User: The target is a STAS domain-containing protein from a Phycisphaerae bacterium: MSMTAQATKACQLQQGLLKIRPSGPRLSDREASILASKVGSIMRERGKSVKRLELDLSEVYTMSITALGMCLEFERMAKERKVPLVLHDVSEPICEVLRLLRLDRLLGGTPKPRPWSIRRRRAA

The starting design is a 76-residue minibinder: MNLENRFFLRFLKYFVRVLGKDHPKLKKEFEKVLKNKEESEEELSKAFMKIISEYIKDDKEADEIKKLFKHFYPPP

Here is the predicted structure of the unmutated complex.
């Protein structure tokens, strides 16, 4: 099965919910790029039908930096159409990364306190 | 430039914006690195980690941020 066919199965639009479920355990740069392209096509062609985007990370243990860029692109697409993007079944290591990046709003529910304490300091 | 590189750079630009909100000198250092888009993703990640080590004094916080670059780069 080609990567494009796998990406087509990973994206399902039903009753206004666009559910995106990447393969794991590592969300690779190649898969992230193909998924971003497929989701982009769906949003262009059937975006009026989309009421909610859901990124299901239940099979994903780690993500690349490129995959995090994919998440930012999904957020942009969702904001453009004024629909929510929610991440589902996110592992704790990825949750920690999202909190660090001030993306914990994507986890849904009450935001947890950020442990990120970047201190202002004078340059040397 | 391939599609993976575009999303890598998109993330780096977002990362710079988030950290730069309260740290304009840190933002400038990252922006200097981003001007050389001919460097590999590995070289960009190493340069970012060096800047993080130089400017963030809390070792635990710096280590957590640097893990982002080590743990997620290179992709599997």
């Amino acid at each position: 099965m080609s990567m494009t066919a796998q990406a087509t199965k990973a994206c399902q639009l039903q009753q206004g919910l666009l559910k995106i479920r990447p393969s794991g355990p590592r969300l690779s740069d190649r898969e992230a790029s193909i998924l971003a392209s497929k989701v982009g096509s769906i949003m262009r062609e059937r975006g009026k039908s989309v009421k909610r985007l859901e990124l299901d990370l239940s099979e994903v243990y780690t993500m690349s930096i490129t995959a995090l860029g994919m998440c930012l692109e999904f957020e942009r697409m969702a904001k453009e159409r004024k629909v929510p993007l929610v991440l589902h079944d996110v592992s704790e290591p990825i949750c920690e990364v999202l909190r660090l990046l001030r993306l914990d709003r994507l986890l849904g529910g009450t935001p947890k306190p950020r442990p990120w304490s970047i201190r202002r300091r004078r340059a040397a | 430039m391939n599609l993976e590189n575009r999303f890598f750079l998109r993330f780096l630009k977002y990362f710079v914006r988030v950290l730069g909100k309260d740290h304009p000198k840190l933002k400038k250092e990252f922006e200097k690195v981003l001007k050389n888009k001919e460097e590999s993703e590995e070289e960009l990640s190493k340069a970012f980690m060096k800047i993080i080590s130089e400017y963030i004094k809390d070792d635990k916080e710096a280590d957590e941020i640097k893990k982002l670059f080590k743990h997620f780069y290179p992709p599997p």

Where do they meet?

Reply: The binder's first and fourth helices cover a largely helical, hydrophobic surface that includes the target's Ile65, Leu68, Leu72, Val97 and Leu101, with its Asp29 and Glu73 at the edges. Every structure here is computed, and every binding outcome is inferred from those models, never measured. Each mutant is compared with the parent, the best design so far.

User: How would binding shift if the binder took on phenylalanine 7 to threonine and lysine 57 to glutamate?

Reply: It would likely weaken, so the parent stays. Phe7 spans the target's Ser33, Ala36, Thr66, Gly69 and Glu73. The smaller threonine hydrogen-bonds to Glu73 but loses Ser33 and Ala36, while Glu57 gains backbone hydrogen bonds with the target's Ser117 and Arg119. Lost nonpolar coverage may outweigh these gains, though neither substitution is isolated.

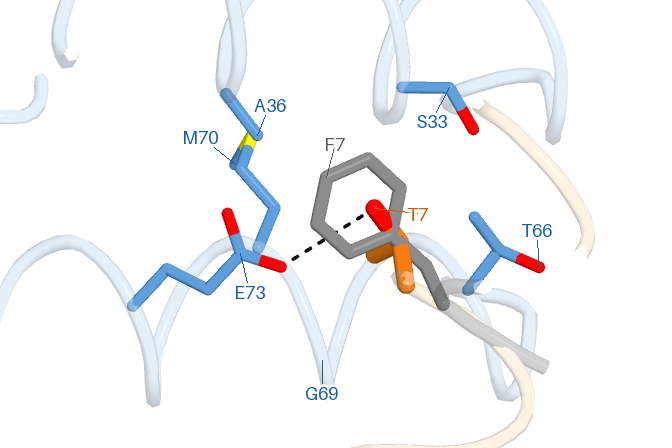
Phenylalanine 7 to threonine near the target's Ser33, Ala36 and Glu73, with the old side chain gray, the new one orange and target residues blue. The close-ups each come from a single predicted structure, whose polar contacts are dashed; the text counts only contacts that most of the models share.

User: Would you expect leucine 26 to methionine to loosen the binder's hold?

Reply: No, the predicted hold tightens, and this mutant becomes the parent. Neither side chain, in the second helix, makes steady contact with the target, and the binder's Glu61 loses a hydrogen bond to the target's Ser117 backbone. The contacts don't explain the gain.

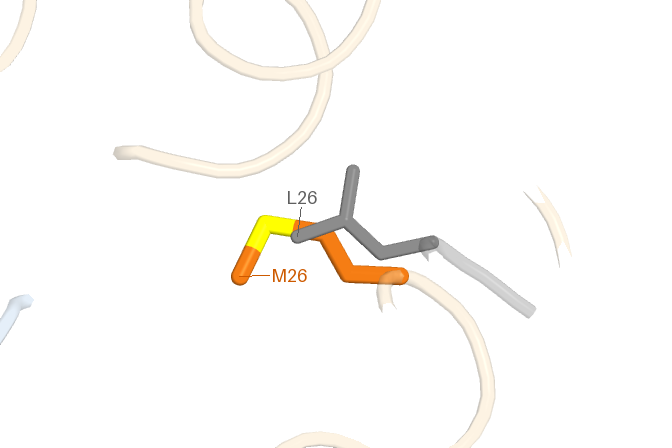
Leucine 26 to methionine, with no target residue close enough to draw.

User: Does histidine 71 to tyrosine hurt binding?

Reply: Yes, it is predicted to hurt, and histidine stays. His71, in the fourth helix, only grazes the target's Ser64, and tyrosine finds no lasting partner. The binder's Arg10 and Val18 also lose packing against the target's Glu73 and Trp116, respectively, so the effect may be indirect.

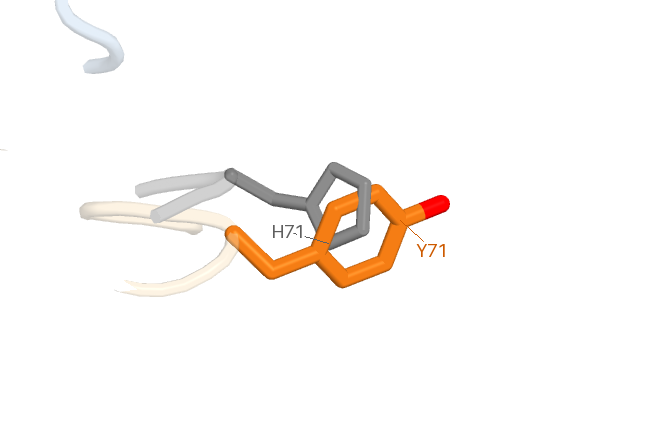
Histidine 71 to tyrosine, with no target residue within drawing range.

User: What would phenylalanine 7 to leucine with valine 18 to leucine do to binding?

Reply: It would probably strengthen, and both are carried forward. Leu7 keeps most of phenylalanine's partners, trading the target's Ser33 for Met70. Leu18 retains the target's Arg102 and exchanges Trp116 for Leu101, while the binder's Phe11 gains the target's Leu72. The first helix seems to fit the hydrophobic surface better, but neither leucine can be credited alone.

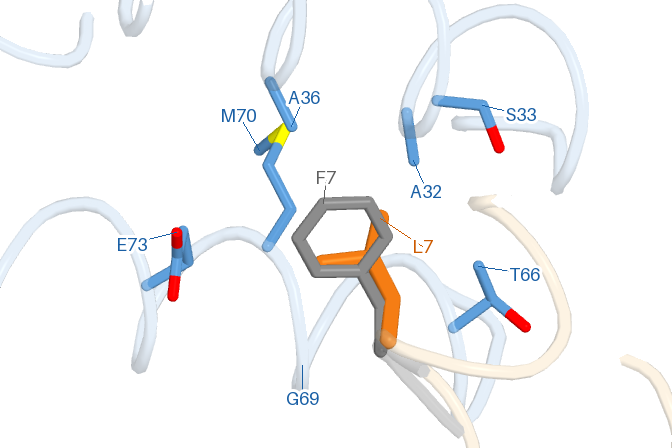
Phenylalanine 7 to leucine among the target's Ala36, Thr66, Gly69, Met70 and Glu73.

User: Would arginine 10 to glycine loosen the hold?

Reply: No, the modelled hold is about unchanged, and the parent stays. Arg10 packs against the target's Leu72 and forms a salt bridge with its Glu73, but also sits near its positively charged Arg76. Glycine merely brushes Leu72. Losing attraction and repulsion together may roughly balance out.

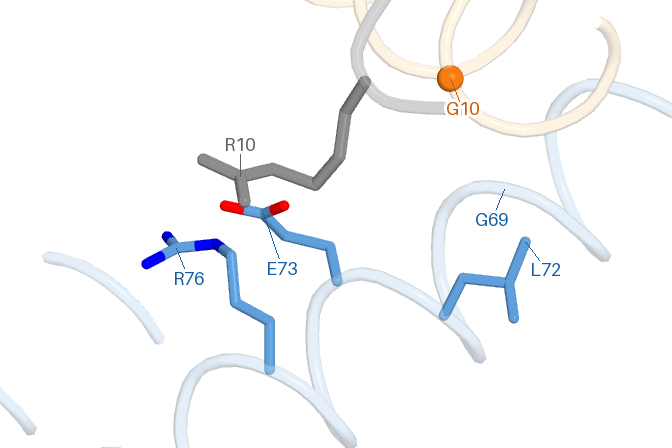
Arginine 10 to glycine beside the target's Leu72, Glu73 and Arg76.

User: Does proline 75 to histidine hurt binding?

Reply: No, predicted binding is essentially unchanged, and proline stays. This position lies in the binder's tail, where neither residue steadily touches the target, which probably explains the tolerance.

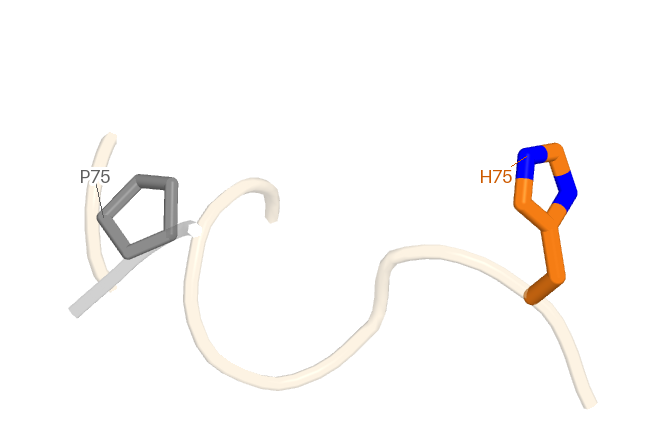
Proline 75 to histidine, with the old binder overlaid on the new pose and no target residue near enough to draw.

User: How would binding respond to leucine 7 to glutamate plus phenylalanine 72 to aspartate?

Reply: It would likely weaken, so neither is kept. Glu7 retains most of leucine's contacts but loses the target's Glu73, possibly through charge repulsion. Phe72 rests against the target's Arg26 and Ser64, whereas aspartate only skims its Arg26 and Thr62, and the pose shifts. Both substitutions put charge where nonpolar side chains packed, so either could be responsible.

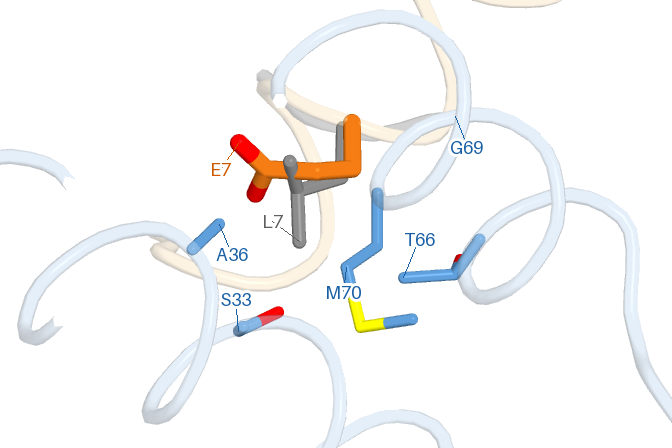
Leucine 7 to glutamate near the target's Ala36, Thr66, Gly69 and Met70, with the old binder overlaid on the new pose.

User: Would you expect tyrosine 14 to histidine to loosen the hold?

Reply: Yes, the predicted hold loosens greatly, and tyrosine stays. Tyr14 nestles against the target's Leu72, Leu101 and Leu103 and hydrogen-bonds to the Leu101 backbone. Histidine keeps that bond but packs only against Leu72. This suggests that the leucine cluster needs the larger, more hydrophobic ring.

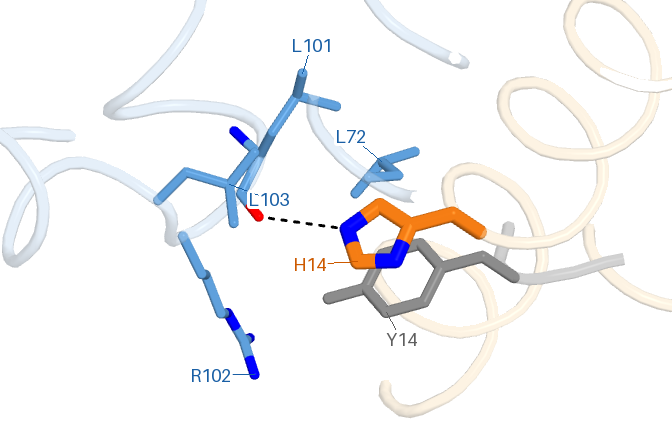
Tyrosine 14 to histidine beside the target's Leu72, Leu101, Arg102 and Leu103.

User: Does phenylalanine 8 to valine hurt binding?

Reply: No, computed binding is about the same, and the parent is retained. Valine keeps phenylalanine's contact with the target's Ile65 and adds its Thr66. The pose shifts, with gains and losses elsewhere, so a smaller hydrophobic side chain appears sufficient here.

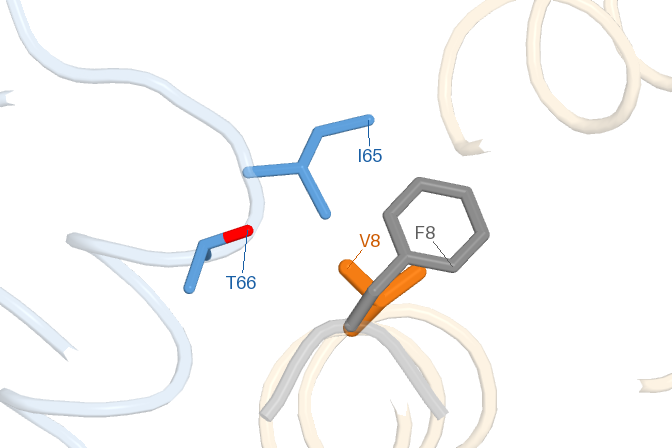
Phenylalanine 8 to valine next to the target's Ile65 and Thr66.

User: How would binding shift with phenylalanine 11 to proline?

Reply: It would likely weaken sharply, so Phe11 stays. Its ring bridges the target's Ile65, Leu68, Leu72 and Leu101. Proline gains the target's Gly69 but cannot reach Leu101, the pose moves, and the binder's Tyr14 loses its hydrogen bond to Leu101. Proline also lacks the backbone NH that a helix relies on, so distortion may compound the lost packing.

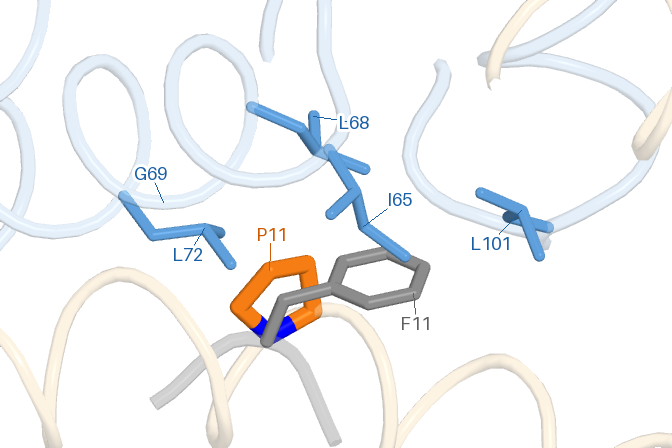
Phenylalanine 11 to proline among the target's Ile65, Leu68, Gly69, Leu72 and Leu101.

User: Would glutamate 4 to aspartate together with leucine 68 to methionine loosen the hold?

Reply: No, the expected hold is about unchanged, and neither is kept. The shorter Asp4 loses contact with the target's Ser33 and its like-charged Asp29. Met68 keeps the target's Leu101 and swaps Leu100 for Val97. Flexible, nonpolar methionine seems a fair stand-in for leucine, though the substitutions could offset each other.

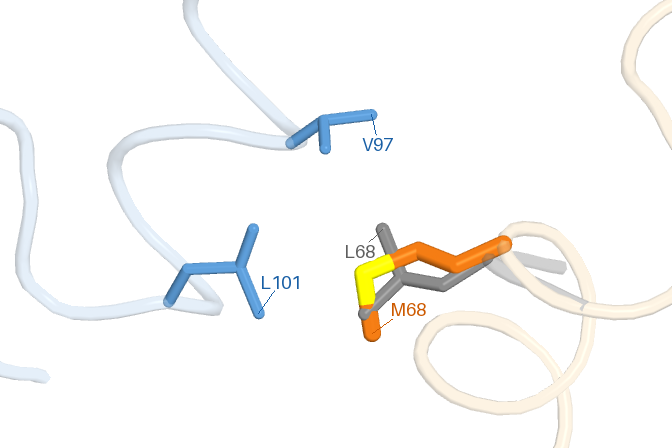
Leucine 68 to methionine near the target's Val97 and Leu101, with the old binder overlaid on the new pose.

User: Does tyrosine 73 to phenylalanine hurt binding?

Reply: Yes, it badly hurts predicted binding, and tyrosine stays. Tyr73, just past the fourth helix, packs against the target's Val97 and forms a backbone-to-backbone hydrogen bond with its Met63. Phenylalanine loses both and lies against the target's Ile65. The missing hydroxyl does not make that bond itself, so it may influence how the loop sits.

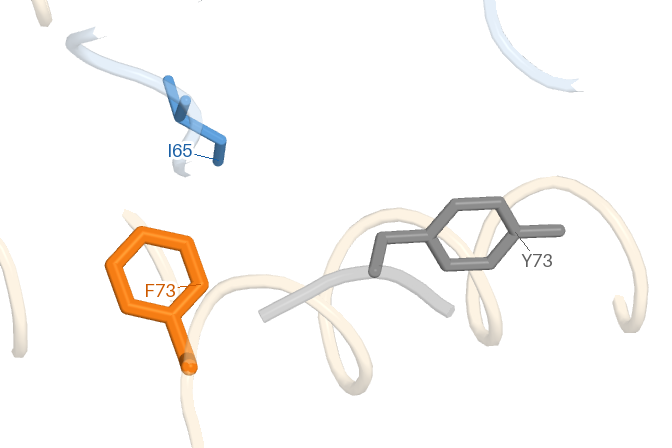
Tyrosine 73 to phenylalanine near the target's Ile65, with the old binder overlaid on the new pose.

User: What would glutamate 4 to glutamine do to binding?

Reply: It would probably not shift, so the parent stands. Glutamine preserves the contact with the target's Asp29 and the backbone hydrogen bond to its Ser33, adds its Thr66, and removes the like-charge pairing. That repulsion apparently costs little at this edge.

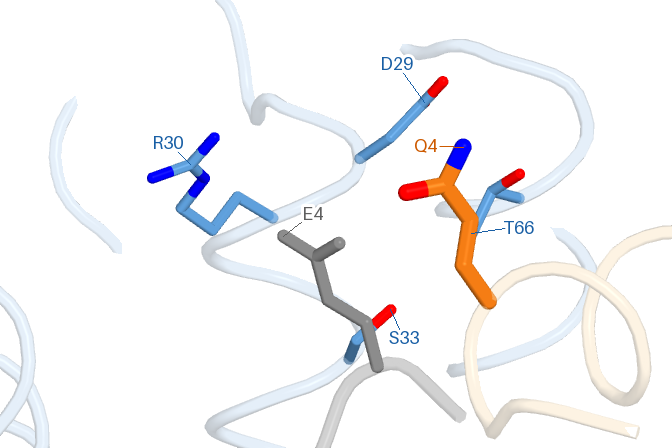
Glutamate 4 to glutamine near the target's Asp29, Arg30, Ser33 and Thr66.

User: Would you expect leucine 68 to phenylalanine to loosen the hold?

Reply: Yes, it loosens in the model, and leucine stays. The ring keeps the target's Leu101 and reaches its Leu68 and Val97, but loses Leu100. The pose shifts, and the binder's Leu7 leaves the target's Glu73. Since methionine seems tolerated here, the rigid ring may be too bulky.

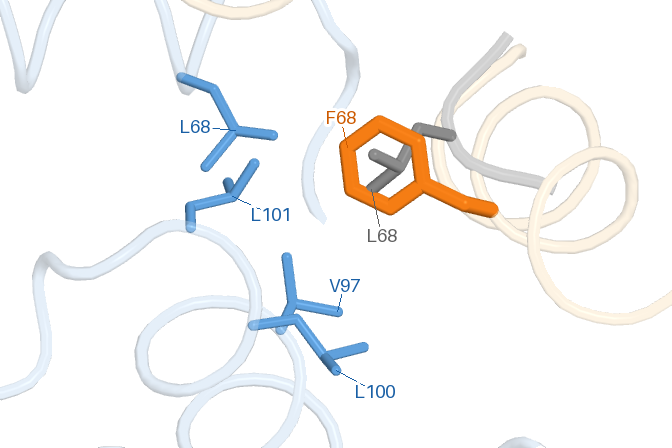
Leucine 68 to phenylalanine facing the target's Leu68, Val97, Leu100 and Leu101.

User: Do leucine 7 to lysine and leucine 18 to phenylalanine hurt binding?

Reply: Yes, predicted binding suffers severely, and both are discarded. In the parent, Leu7 sits among the target's Ala36, Gly69 and Met70, and Leu18 against its Leu101 and Arg102. The mutant has no reliable placement, so its contacts cannot be read. Buried charge at 7 or extra bulk at 18 could be the cause.

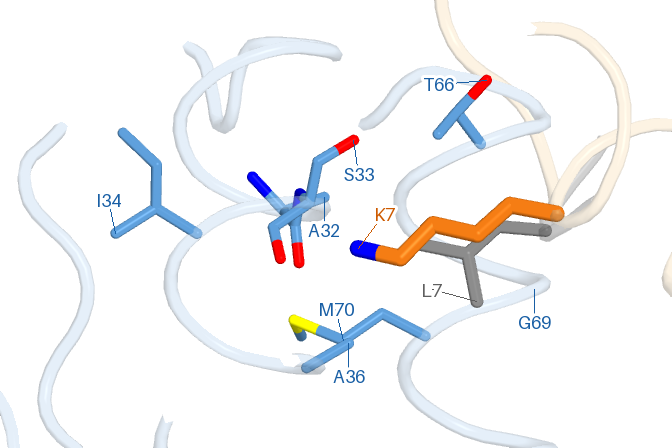
Leucine 7 to lysine near the target's Ala36, Thr66, Gly69 and Met70, with the mutant overlaid on the parent's pose.

User: How would binding shift if the binder took on arginine 10 to alanine?

Reply: It would probably strengthen, making this the new parent. Alanine only grazes the target's Leu72, giving up both the Glu73 salt bridge and the proximity to Arg76. Elsewhere, the binder's Glu64 meets the target's Leu100, and its His71 packs against the target's Thr62 and hydrogen-bonds to the Met63 backbone. Glycine removes the same charge without benefit, so alanine's stronger preference for helices may make the difference.

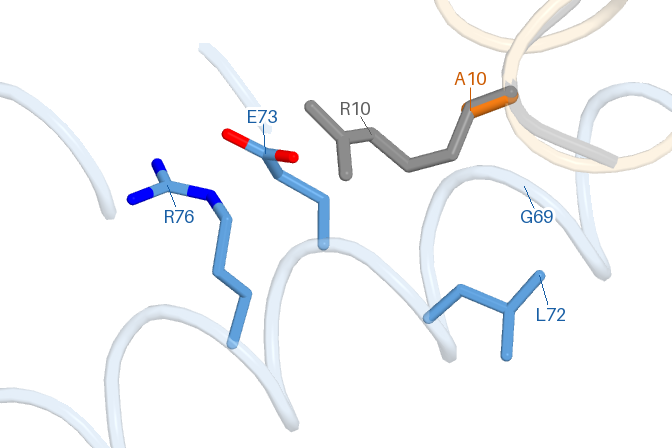
Arginine 10 to alanine beside the target's Leu72, Glu73 and Arg76.

User: Would tyrosine 14 to histidine loosen the hold of this parent?

Reply: Yes, the predicted hold loosens greatly here too, and tyrosine stays. Tyr14 now hydrogen-bonds to the backbones of the target's Leu101 and Arg102. Histidine keeps the first bond and touches the target's Leu72 and Leu103, but loses the second bond and the packing against Leu101. That packing disappears in both histidine mutants, suggesting it matters.

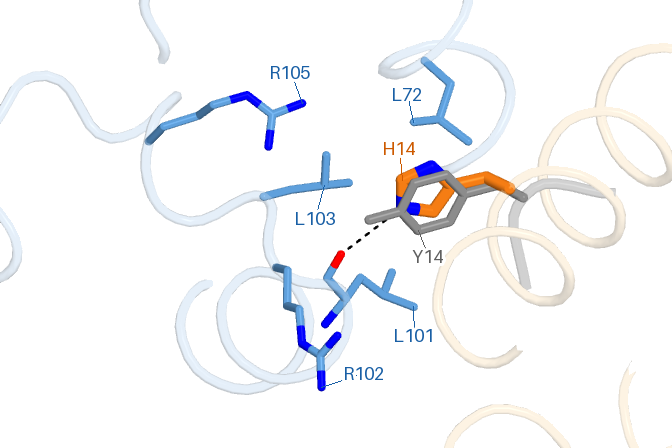
Tyrosine 14 to histidine near the target's Leu72, Leu101, Arg102, Leu103 and Arg105.

User: Which design comes out best overall?

Reply: It combines phenylalanine 7 to leucine, arginine 10 to alanine, valine 18 to leucine and leucine 26 to methionine. It is predicted to bind far better than the starting design, with a confidently modelled interface.

Its sequence is: MNLENRLFLAFLKYFVRLLGKDHPKMKKEFEKVLKNKEESEEELSKAFMKIISEYIKDDKEADEIKKLFKHFYPPP

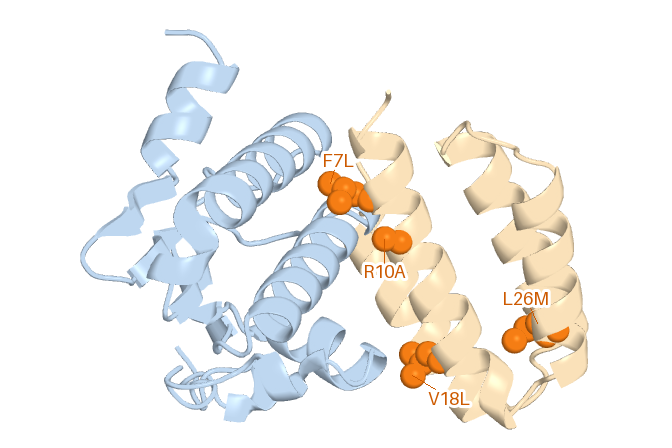
The whole final complex, with the target pale blue, the binder pale orange and side chains that differ from the start as orange spheres.

User: What does this target want from a binder?

Reply: The predictions favor a hydrophobic stripe along the binder's first helix. Phe11 bridges the target's Ile65, Leu68, Leu72 and Leu101, while Tyr14 combines leucine packing with hydrogen bonds to the target's backbone. Leucines at 7 and 18 are favored as a pair, and small, helix-friendly alanine suits 10. Toward the binder's other end, the models prefer an aliphatic side chain at 68, histidine at 71 and tyrosine at 73. Methionine at 26 helps for reasons that remain unclear, and positions 4, 8 and 75 tolerate the changes tried.

The predictions argue against proline at 11, histidine at 14, tyrosine at 71 and phenylalanine at 68 or 73. Polar or charged residues at 7 and aspartate at 72 also look unfavorable, although that evidence comes only from paired substitutions.